Scientist: The target is an oxidoreductase with this sequence: MSRNLTRRTFITAGLTTAASASGLGAAVYFADRYGLIPPDHAGILGIGETLTYATQRLLTSGHSLAREFKRSDISKIAPVNGPHPIDEKYRAFLADGFKDWRLSIEGLVARPVSFSLEELKRLPAESHILLHACEEGWSYIAEWTGVRLATVLGLVETRPESRYVVFEPFANPNQSGRVVRVLWDSIDMADAFHPQTLLAYGMNGEDLPLDHGAPVRLRLGRHLGYKNTKYLSRIVLTDRRDYYRKGRGTWYGGI

The starting minibinder is: GIKKQFKKIFSLMKEYAKTSKLKKEYDKLLKSMKKVIDNYDKDPKKSIKAYLVLMKKFFKLTKKEAEEKGDGSVLYQIKNINEFIDMIIEALN

A model of the two together, with the target as the first chain:
């Protein structure tokens, strides 16, 4: 399984200060464990560089809340991009009202789980009325209802090594029936804990429509467009180097 | 070394403070932080500890702003960077 990056890499590379070797080693381990170092780092990073990176990440990233709207602002039309899944497994779930559908949450977690749609709906619900902007210039305002991703991540007890959350949808074969790549995307842990980040199962007061990602999709308040993965089947906590193309999705990748 | 990185952190914090509602409070801390940098070579270990304490005071103001906005992501990052700073201060004792 994953690299034991923290102990080997940082102890040998980072000890350059008058601090005690054991105390410094613990701090370097903590920094790697809690994502205070950059994702592409090869394990050679001093205390000062760690503080600079963490400060920059905190102060200059897009941490502001996205604008929220009134119900009177909800658009009459909400355009859709792309086809819904047509694979046999997804069609079976759709035909049965997603009764047997489950969302698995696994990877770098202490308590991997599998949620039914009803189990997700029993968690504390939130609604946010947000703009959805497509990269192609379309936009609309809709009310999204779901569970805060941070609530779910607390229940699975994410491990400190987690750097990214990967979102996998059901496969979407092309019209010839040939399965194209699994179209996944990812966010970092800071975005995962953002208060407007939802696993949305509702739209405009109704269940999430088929063309908008039934039964559950990701909604990101700070990101627009492409990262709002539809048709979720699996969520994976990873440190990028262990698992998926270094945390990249099919097009634009993790960070 | 660490003095160079403290200068980079100072520049990041100064730029951030320019547009904050708490600019007056931040500028007071920035003045103290600059003084620590300017006197770094006289006693590097003491200067590191003093600068780290001032960084925590800076982030205390940033925490207030994040609480006002309900920004859990910033609060999470402040918690982690403060724990890291505390570990470094302890290791220097």
């Amino acid at each position: 399984m994953s690299r034991n990056l923290t102990r080997r890499t940082f102890i040998t590379a980072g000890l350059t200060t008058a601090a005690s070797a054991s105390g410094l080693g613990a701090a370097v381990y903590f920094a790697d464990r809690y994502g205070l170092i950059p994702p592409d780092h090869a394990g050679i990073l001093g205390i000062g560089e760690t503080l600079t990176y963490a400060t920059q990440r905190l102060l200059t990233s897009g941490h502001s809340l996205a604008r929220e709207f009134k119900r009177s602002d909800i658009s009459k039309i909400a355009p859709v991009n792309g086809p819904h899944p047509i694979d046999e497994k997804y069609r079976a779930f759709l035909a049965d009202g997603f009764k047997d559908w489950r969302l698995s949450i696994e990877g770098l977690v202490a308590r991997p789980v599998s949620f039914s749609l009803e189990e997700l709906k029993r968690l504390p619900a939130e609604s946010h009325i947000l703009l959805h902007a497509c990269e192609e210039g379309w936009s609309y305002i809709a009310e999204w209802t779901g569970v805060r991703l941070a609530t779910v991540l607390g229940l699975v007890e994410t491990r400190p090594e987690s750097r990214y959350v990967v979102f996998e949808p059901f496969a979407n074969p092309n019209q010839s029936g040939r399965v194209v790549r699994v179209l996944w995307d990812s966010i970092d842990m800071a975005d995962a804990f953002h208060p407007q980040t939802l696993l949305a199962y509702g739209m405009n007061g109704e269940d999430l429509p088929l063309d908008h990602g039934a039964p559950v999709r990701l909604r990101l308040g700070r990101h627009l467009g492409y990262k709002n993965t539809k048709y979720l089947s699996r969520i994976v906590l990873t440190d990028r180097r262990d698992y998926y193309r270094k945390g990249r999705g099919t097009w634009y990748g993790g960070i | 070394g660490i003095k160079k990185q403290f200068k980079k952190i100072f520049s990041l914090m100064k730029e951030y403070a320019k547009t904050s509602k708490l600019k007056k409070e931040y500028d007071k801390l920035l003045k103290s932080m600059k003084k620590v940098i300017d006197n770094y070579d006289k006693d590097p270990k003491k200067s590191i500890k003093a600068y780290l304490v001032l960084m925590k005071k800076f982030f205390k103001l940033t925490k207030k702003e994040a609480e006002e906005k309900g920004d859990g992501s910033v609060l999470y990052q402040i918690k982690n960077i403060n724990e890291f700073i505390d570990m470094i201060i302890e290791a220097l004792n």

Colleague: All structures and binding outcomes here are computed predictions, not measurements.

Scientist: What happens with valine in place of the binder's Ile2 and lysine in place of Val74?

Colleague: Predicted affinity holds steady, so the starting design remains the template, the best so far on which each variant is built. Position 2, in the first helix, moves from the target's Gly48 to Ile47. Position 74, in the fourth, trades the target's His63 for Leu58. These exchanges may simply be even.

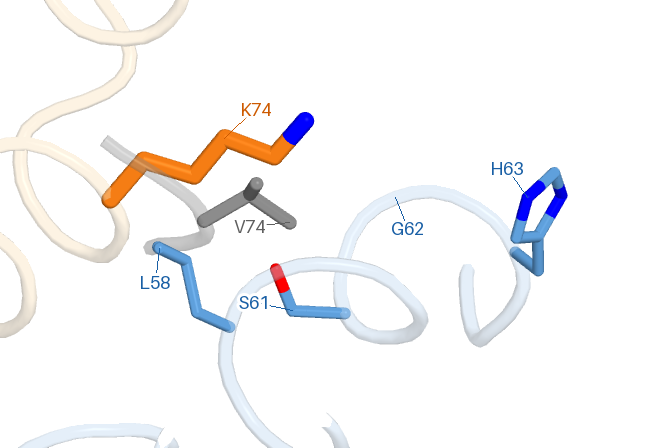
Lysine in place of Val74 near the target's Leu58 and His63, with the old side chain gray, the new one orange and target residues blue. Here and below, any dashes link polar atoms that lie close in one sampled model; the discussion ignores those that don't recur across predictions.

Scientist: And glutamate in place of Gln5, with leucine in place of Ile81?

Colleague: The score finds them level with the template, which stays. Glu5 keeps glutamine's hydrogen bond to the target's Thr52, though it brings a like charge near Glu49. Leu81 meets the target's Ala54 just as isoleucine does.

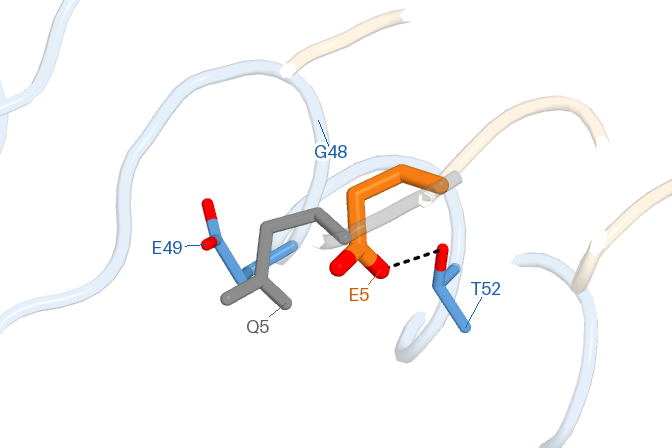
Glutamate in place of Gln5, beside the target's Gly48, Glu49 and Thr52.

Scientist: What about glutamine in place of Tyr16 and leucine in place of Ile85?

Colleague: They are expected neither to help nor to hurt, and neither is kept. Gln16 retains tyrosine's contact with the target's Leu59 and adds a hydrogen bond to His63, without evident benefit. Position 85 stays against the target's Leu51.

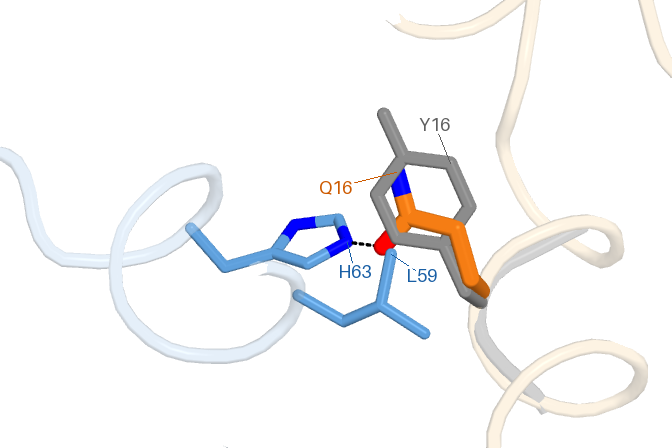
Glutamine in place of Tyr16 near the target's Leu59 and His63, with the old binder laid onto the new pose.

Scientist: Leucine in place of Ile2, alone?

Colleague: Predicted binding is essentially unchanged, as is the template. Isoleucine rests against the target's Gly48, whereas leucine only grazes it, suggesting that this contact contributes little.

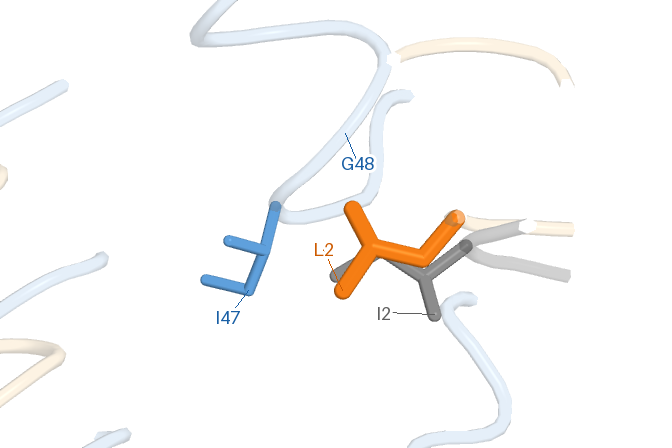
Leucine in place of Ile2, near the target's Ile47 and Gly48.

Scientist: How does glutamine in place of Phe84 fare?

Colleague: It is predicted to weaken binding and is dropped. Phe84, in the binder's fourth helix, sits among the target's Ala27, Phe30, Ala31, Leu36, Ile47, Thr50 and Leu51. With glutamine, no reliable binding arrangement emerges. A smaller, polar side chain probably cannot substitute for the ring on this largely hydrophobic surface.

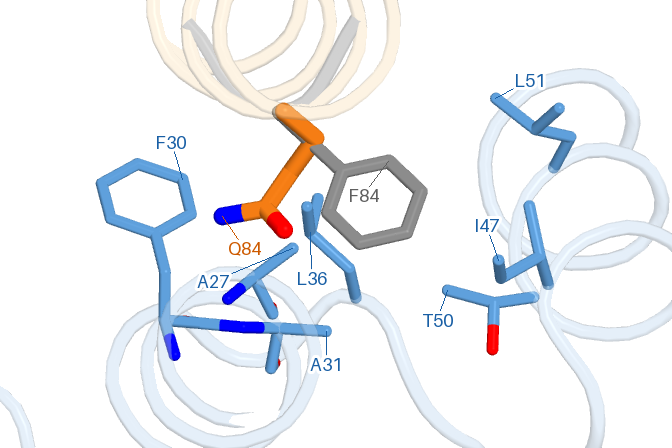
Glutamine in place of Phe84, laid onto the earlier design's pose among target residues including Phe30, Leu36, Ile47 and Leu51.

Scientist: Take glutamate in place of Leu12 with phenylalanine in place of Tyr76.

Colleague: That variant ties with the template in silico and is set aside. Glu12 keeps leucine's contact with the target's Gln56 and adds a hydrogen bond. Phe76 stays against the target's Phe193 and also reaches Met189, so the aromatic contact survives without the hydroxyl.

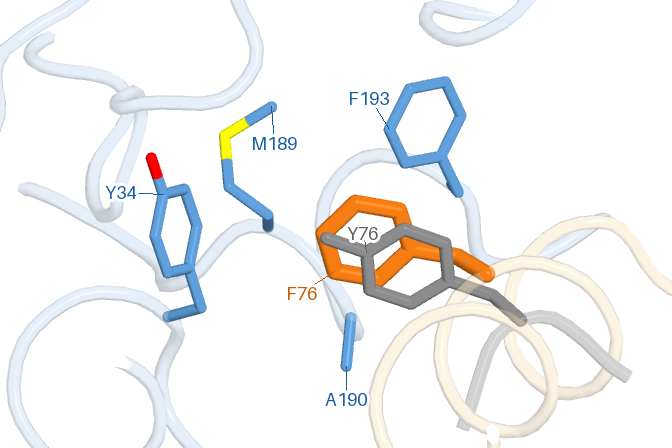
Phenylalanine in place of Tyr76, with the target's Met189, Ala190 and Phe193.

Scientist: Asparagine in place of Gln5, plus leucine in place of Ile9?

Colleague: Predicted affinity hardly moves, so the template stands. Asn5 preserves the hydrogen bond to the target's Thr52 and adds another to Glu49. Leu9 extends from the target's Leu51 and Thr52 to Thr55. Extra contacts do not necessarily improve a prediction.

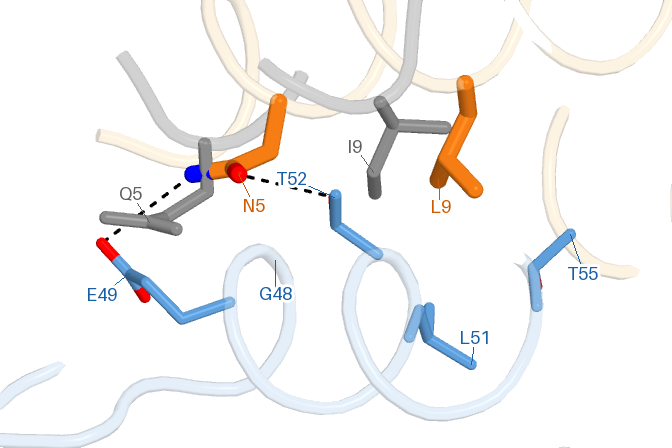
Asparagine in place of Gln5 and leucine in place of Ile9, along the target's Glu49, Leu51, Thr52 and Thr55.

Scientist: What about asparagine in place of Gly70, with leucine in place of Ile81?

Colleague: This variant outperforms the template in silico and replaces it. The contacts do not explain why. In a binder loop, Gly70 brushes the target's Pro195 and Asn70 brushes Arg148, while position 81 stays against Ala54. Leu81 also appears in an earlier neutral pair, which hints at Asn70, but neither substitution is tested alone.

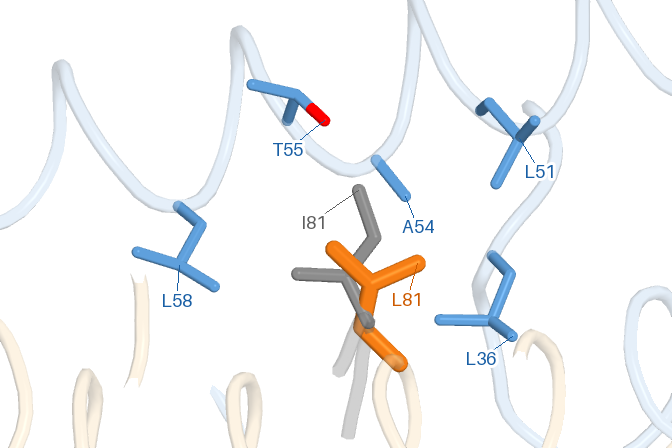
Leucine in place of Ile81, near the target's Leu36, Ala54 and Leu58.

Scientist: On that template, what does alanine in place of Asn80 do?

Colleague: Predicted affinity falls, so asparagine stays. Here Asn80 lies against the target's Phe30, whereas alanine makes only glancing contact with Phe30, Tyr34 and Leu36. It may be too short, and it also lacks the amide's capacity for hydrogen bonding.

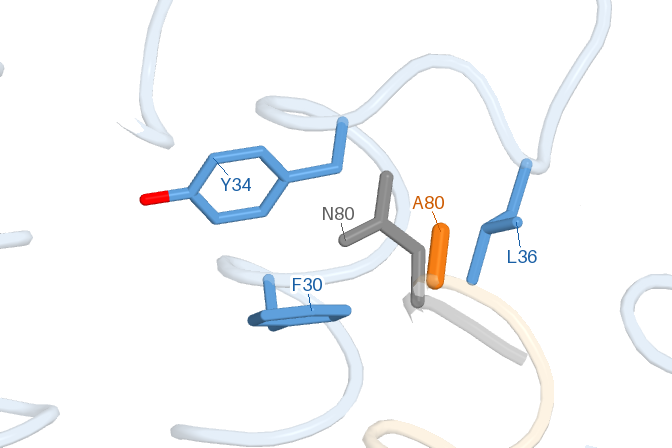
Alanine in place of Asn80, facing the target's Phe30, Tyr34 and Leu36.

Scientist: And asparagine in place of both Leu12 and Ala91?

Colleague: The pair is expected to help and is carried forward. Yet Leu12 sits against the target's Gln56, while Asn12 only skims Gln56 and Leu59. Ala91 meets the target's Gly23 and Leu24, while Asn91 has no consistent partner. Polar residues may suit partly exposed positions, but these contacts do not account for the gain or apportion it.

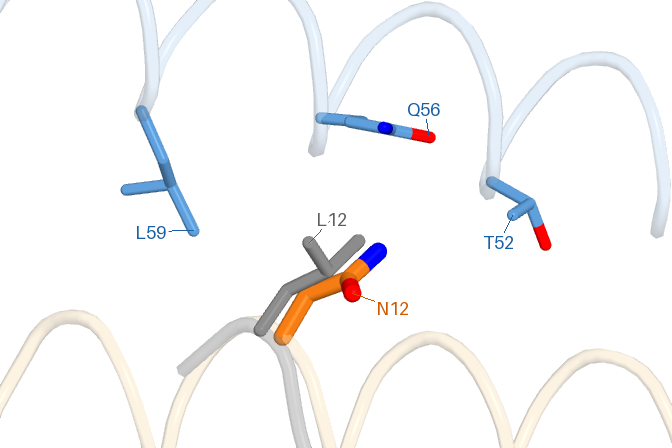
Asparagine in place of Leu12, near the target's Thr52, Gln56 and Leu59.

Scientist: Leucine in place of Met13, together with lysine in place of Glu83?

Colleague: They make no clear difference by the score and are not adopted. Position 13 shifts from the target's Thr55 to Leu59. Glu83 is only loosely near the target's Arg7 and Tyr34 in this template, and Lys83 settles against Phe30, so the charge reversal seems to sacrifice little.

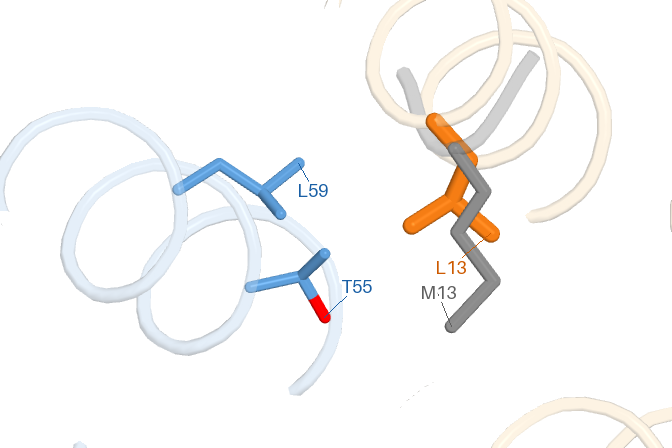
Leucine in place of Met13, beside the target's Thr55 and Leu59.

Scientist: How about glutamate in place of Gln5, now with isoleucine in place of Met87?

Colleague: Predicted affinity stays about level, leaving the template as it is. Glu5 again keeps the hydrogen bonding to the target's Thr52 despite neighboring Glu49. Ile87 covers the target's Ala27 and Phe30 as methionine does, consistent with either hydrophobic side chain serving.

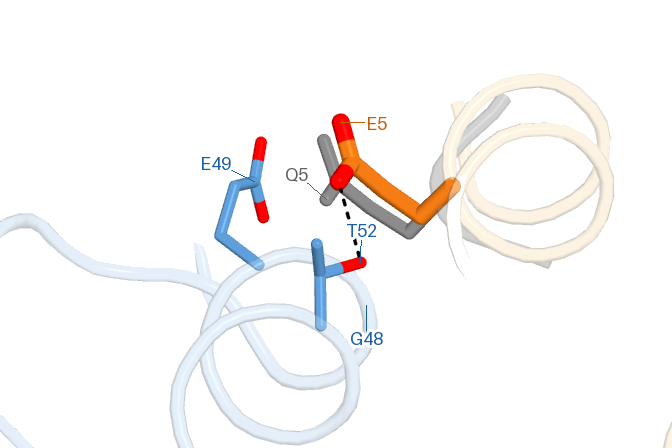
Glutamate in place of Gln5, with the target's Gly48, Glu49 and Thr52.

Scientist: What does methionine in place of Gly72 do?

Colleague: It is predicted to strengthen binding, and the variant becomes the template. Glycine, in the fourth helix, scarcely reaches the target's Phe193, whereas methionine lies against the ring. The binder's Tyr76 also gains hydrogen bonds to the target's Thr158, although contacts with His63, Arg148 and Pro195 disappear. Covering the ring with a flexible, nonpolar side chain plausibly helps, as may methionine's greater preference for helices.

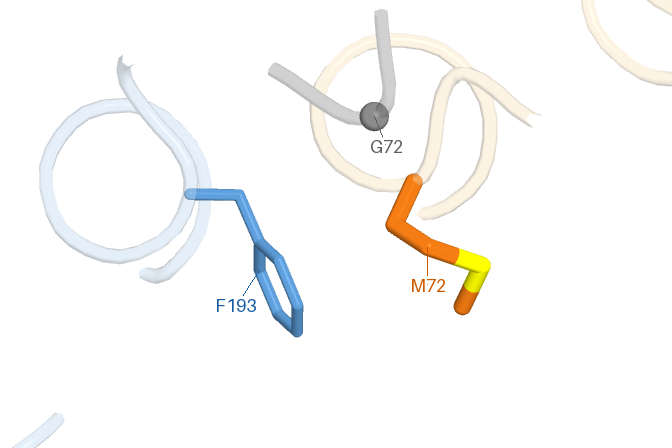
Methionine in place of Gly72, with the target's Phe193.

Scientist: Methionine in place of Phe59 and leucine in place of Asn80?

Colleague: Predicted affinity falls sharply, and both are discarded. Phe59, in the binder's third helix, rests on the target's Thr55 and Leu58, but methionine only grazes Leu58. In this template Asn80 hydrogen-bonds to the target's Arg163 and the backbone of Tyr34. Leucine still touches Tyr34, but its side chain cannot make those bonds. Either loss could matter, though the alanine result also suggests that Asn80 is valuable.

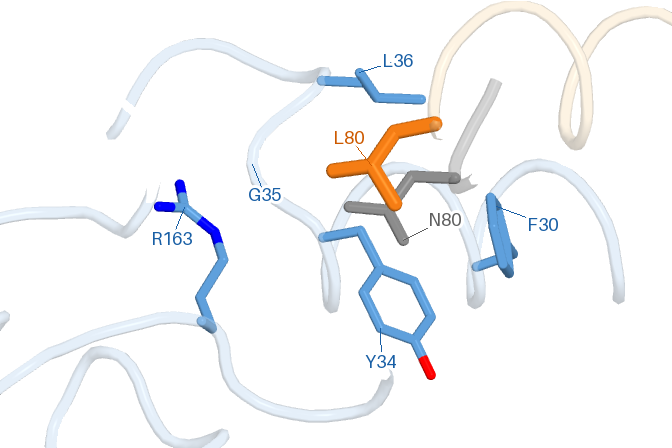
Leucine in place of Asn80, near the target's Tyr34 and Arg163.

Scientist: And arginine in place of Glu83, with glutamine in place of Ile88?

Colleague: That variant is far inferior by the score, so the template stays. Glu83 now forms a salt bridge with the target's Arg163, which Arg83 loses as it moves to Phe30. Ile88 contacts the target's Ile47 and Leu51, while polar Gln88 keeps only Ile47. The binder also shifts position. Lysine at 83 appears tolerated earlier, but that template lacks the salt bridge, so either substitution could be responsible.

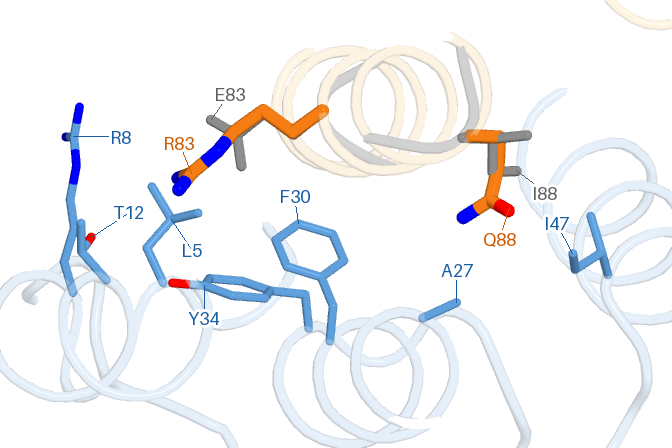
Arginine in place of Glu83 and glutamine in place of Ile88 near the target's Phe30, Tyr34 and Ile47, with the old binder laid onto the new pose.

Scientist: Which design is best overall?

Colleague: The one carrying Asn12, Asn70, Met72, Leu81 and Asn91. It far outperforms the start in silico, with a confidently predicted interface. Its sequence is: GIKKQFKKIFSNMKEYAKTSKLKKEYDKLLKSMKKVIDNYDKDPKKSIKAYLVLMKKFFKLTKKEAEEKNDMSVLYQIKNLNEFIDMIIENLN

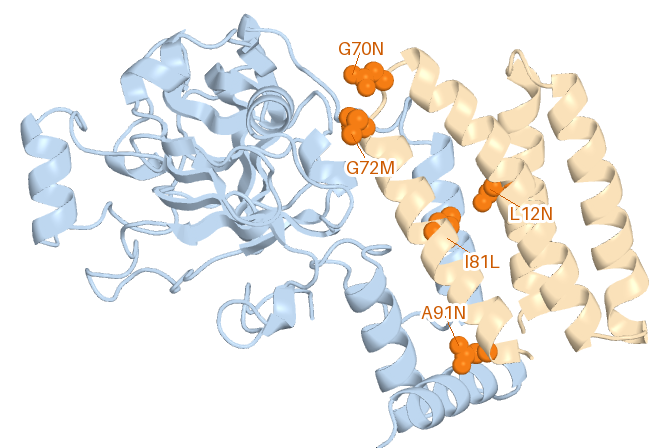
The final complex, with the target pale blue, the binder pale orange and side chains that differ from the start as orange spheres.

Scientist: So what does this target want from a binder?

Colleague: The predictions favor a hydrophobic face on the binder's fourth helix, with aromatic Phe84 among the target's Phe30, Tyr34, Leu36, Ile47 and Leu51, flanked by nonpolar residues at 81, 85, 87 and 88. They also favor methionine at 72 against the target's Phe193, where an aromatic residue at 76 joins it.

Polar partners appear to suit the target's Tyr34 and Arg163, namely an amide at binder position 80 and, less certainly, an acid at 83. The first helix seems more permissive, with each residue tried at 5 hydrogen-bonding to the target's Thr52. Asparagines at 12, 70 and 91 are worth retaining, though their individual contributions are unresolved.

The clearest substitutions to avoid are glutamine at 84 and alanine at 80. Replacing Phe59, putting leucine at 80, breaking the Glu83 salt bridge and making 88 polar also look risky, but those predicted losses come only from paired substitutions.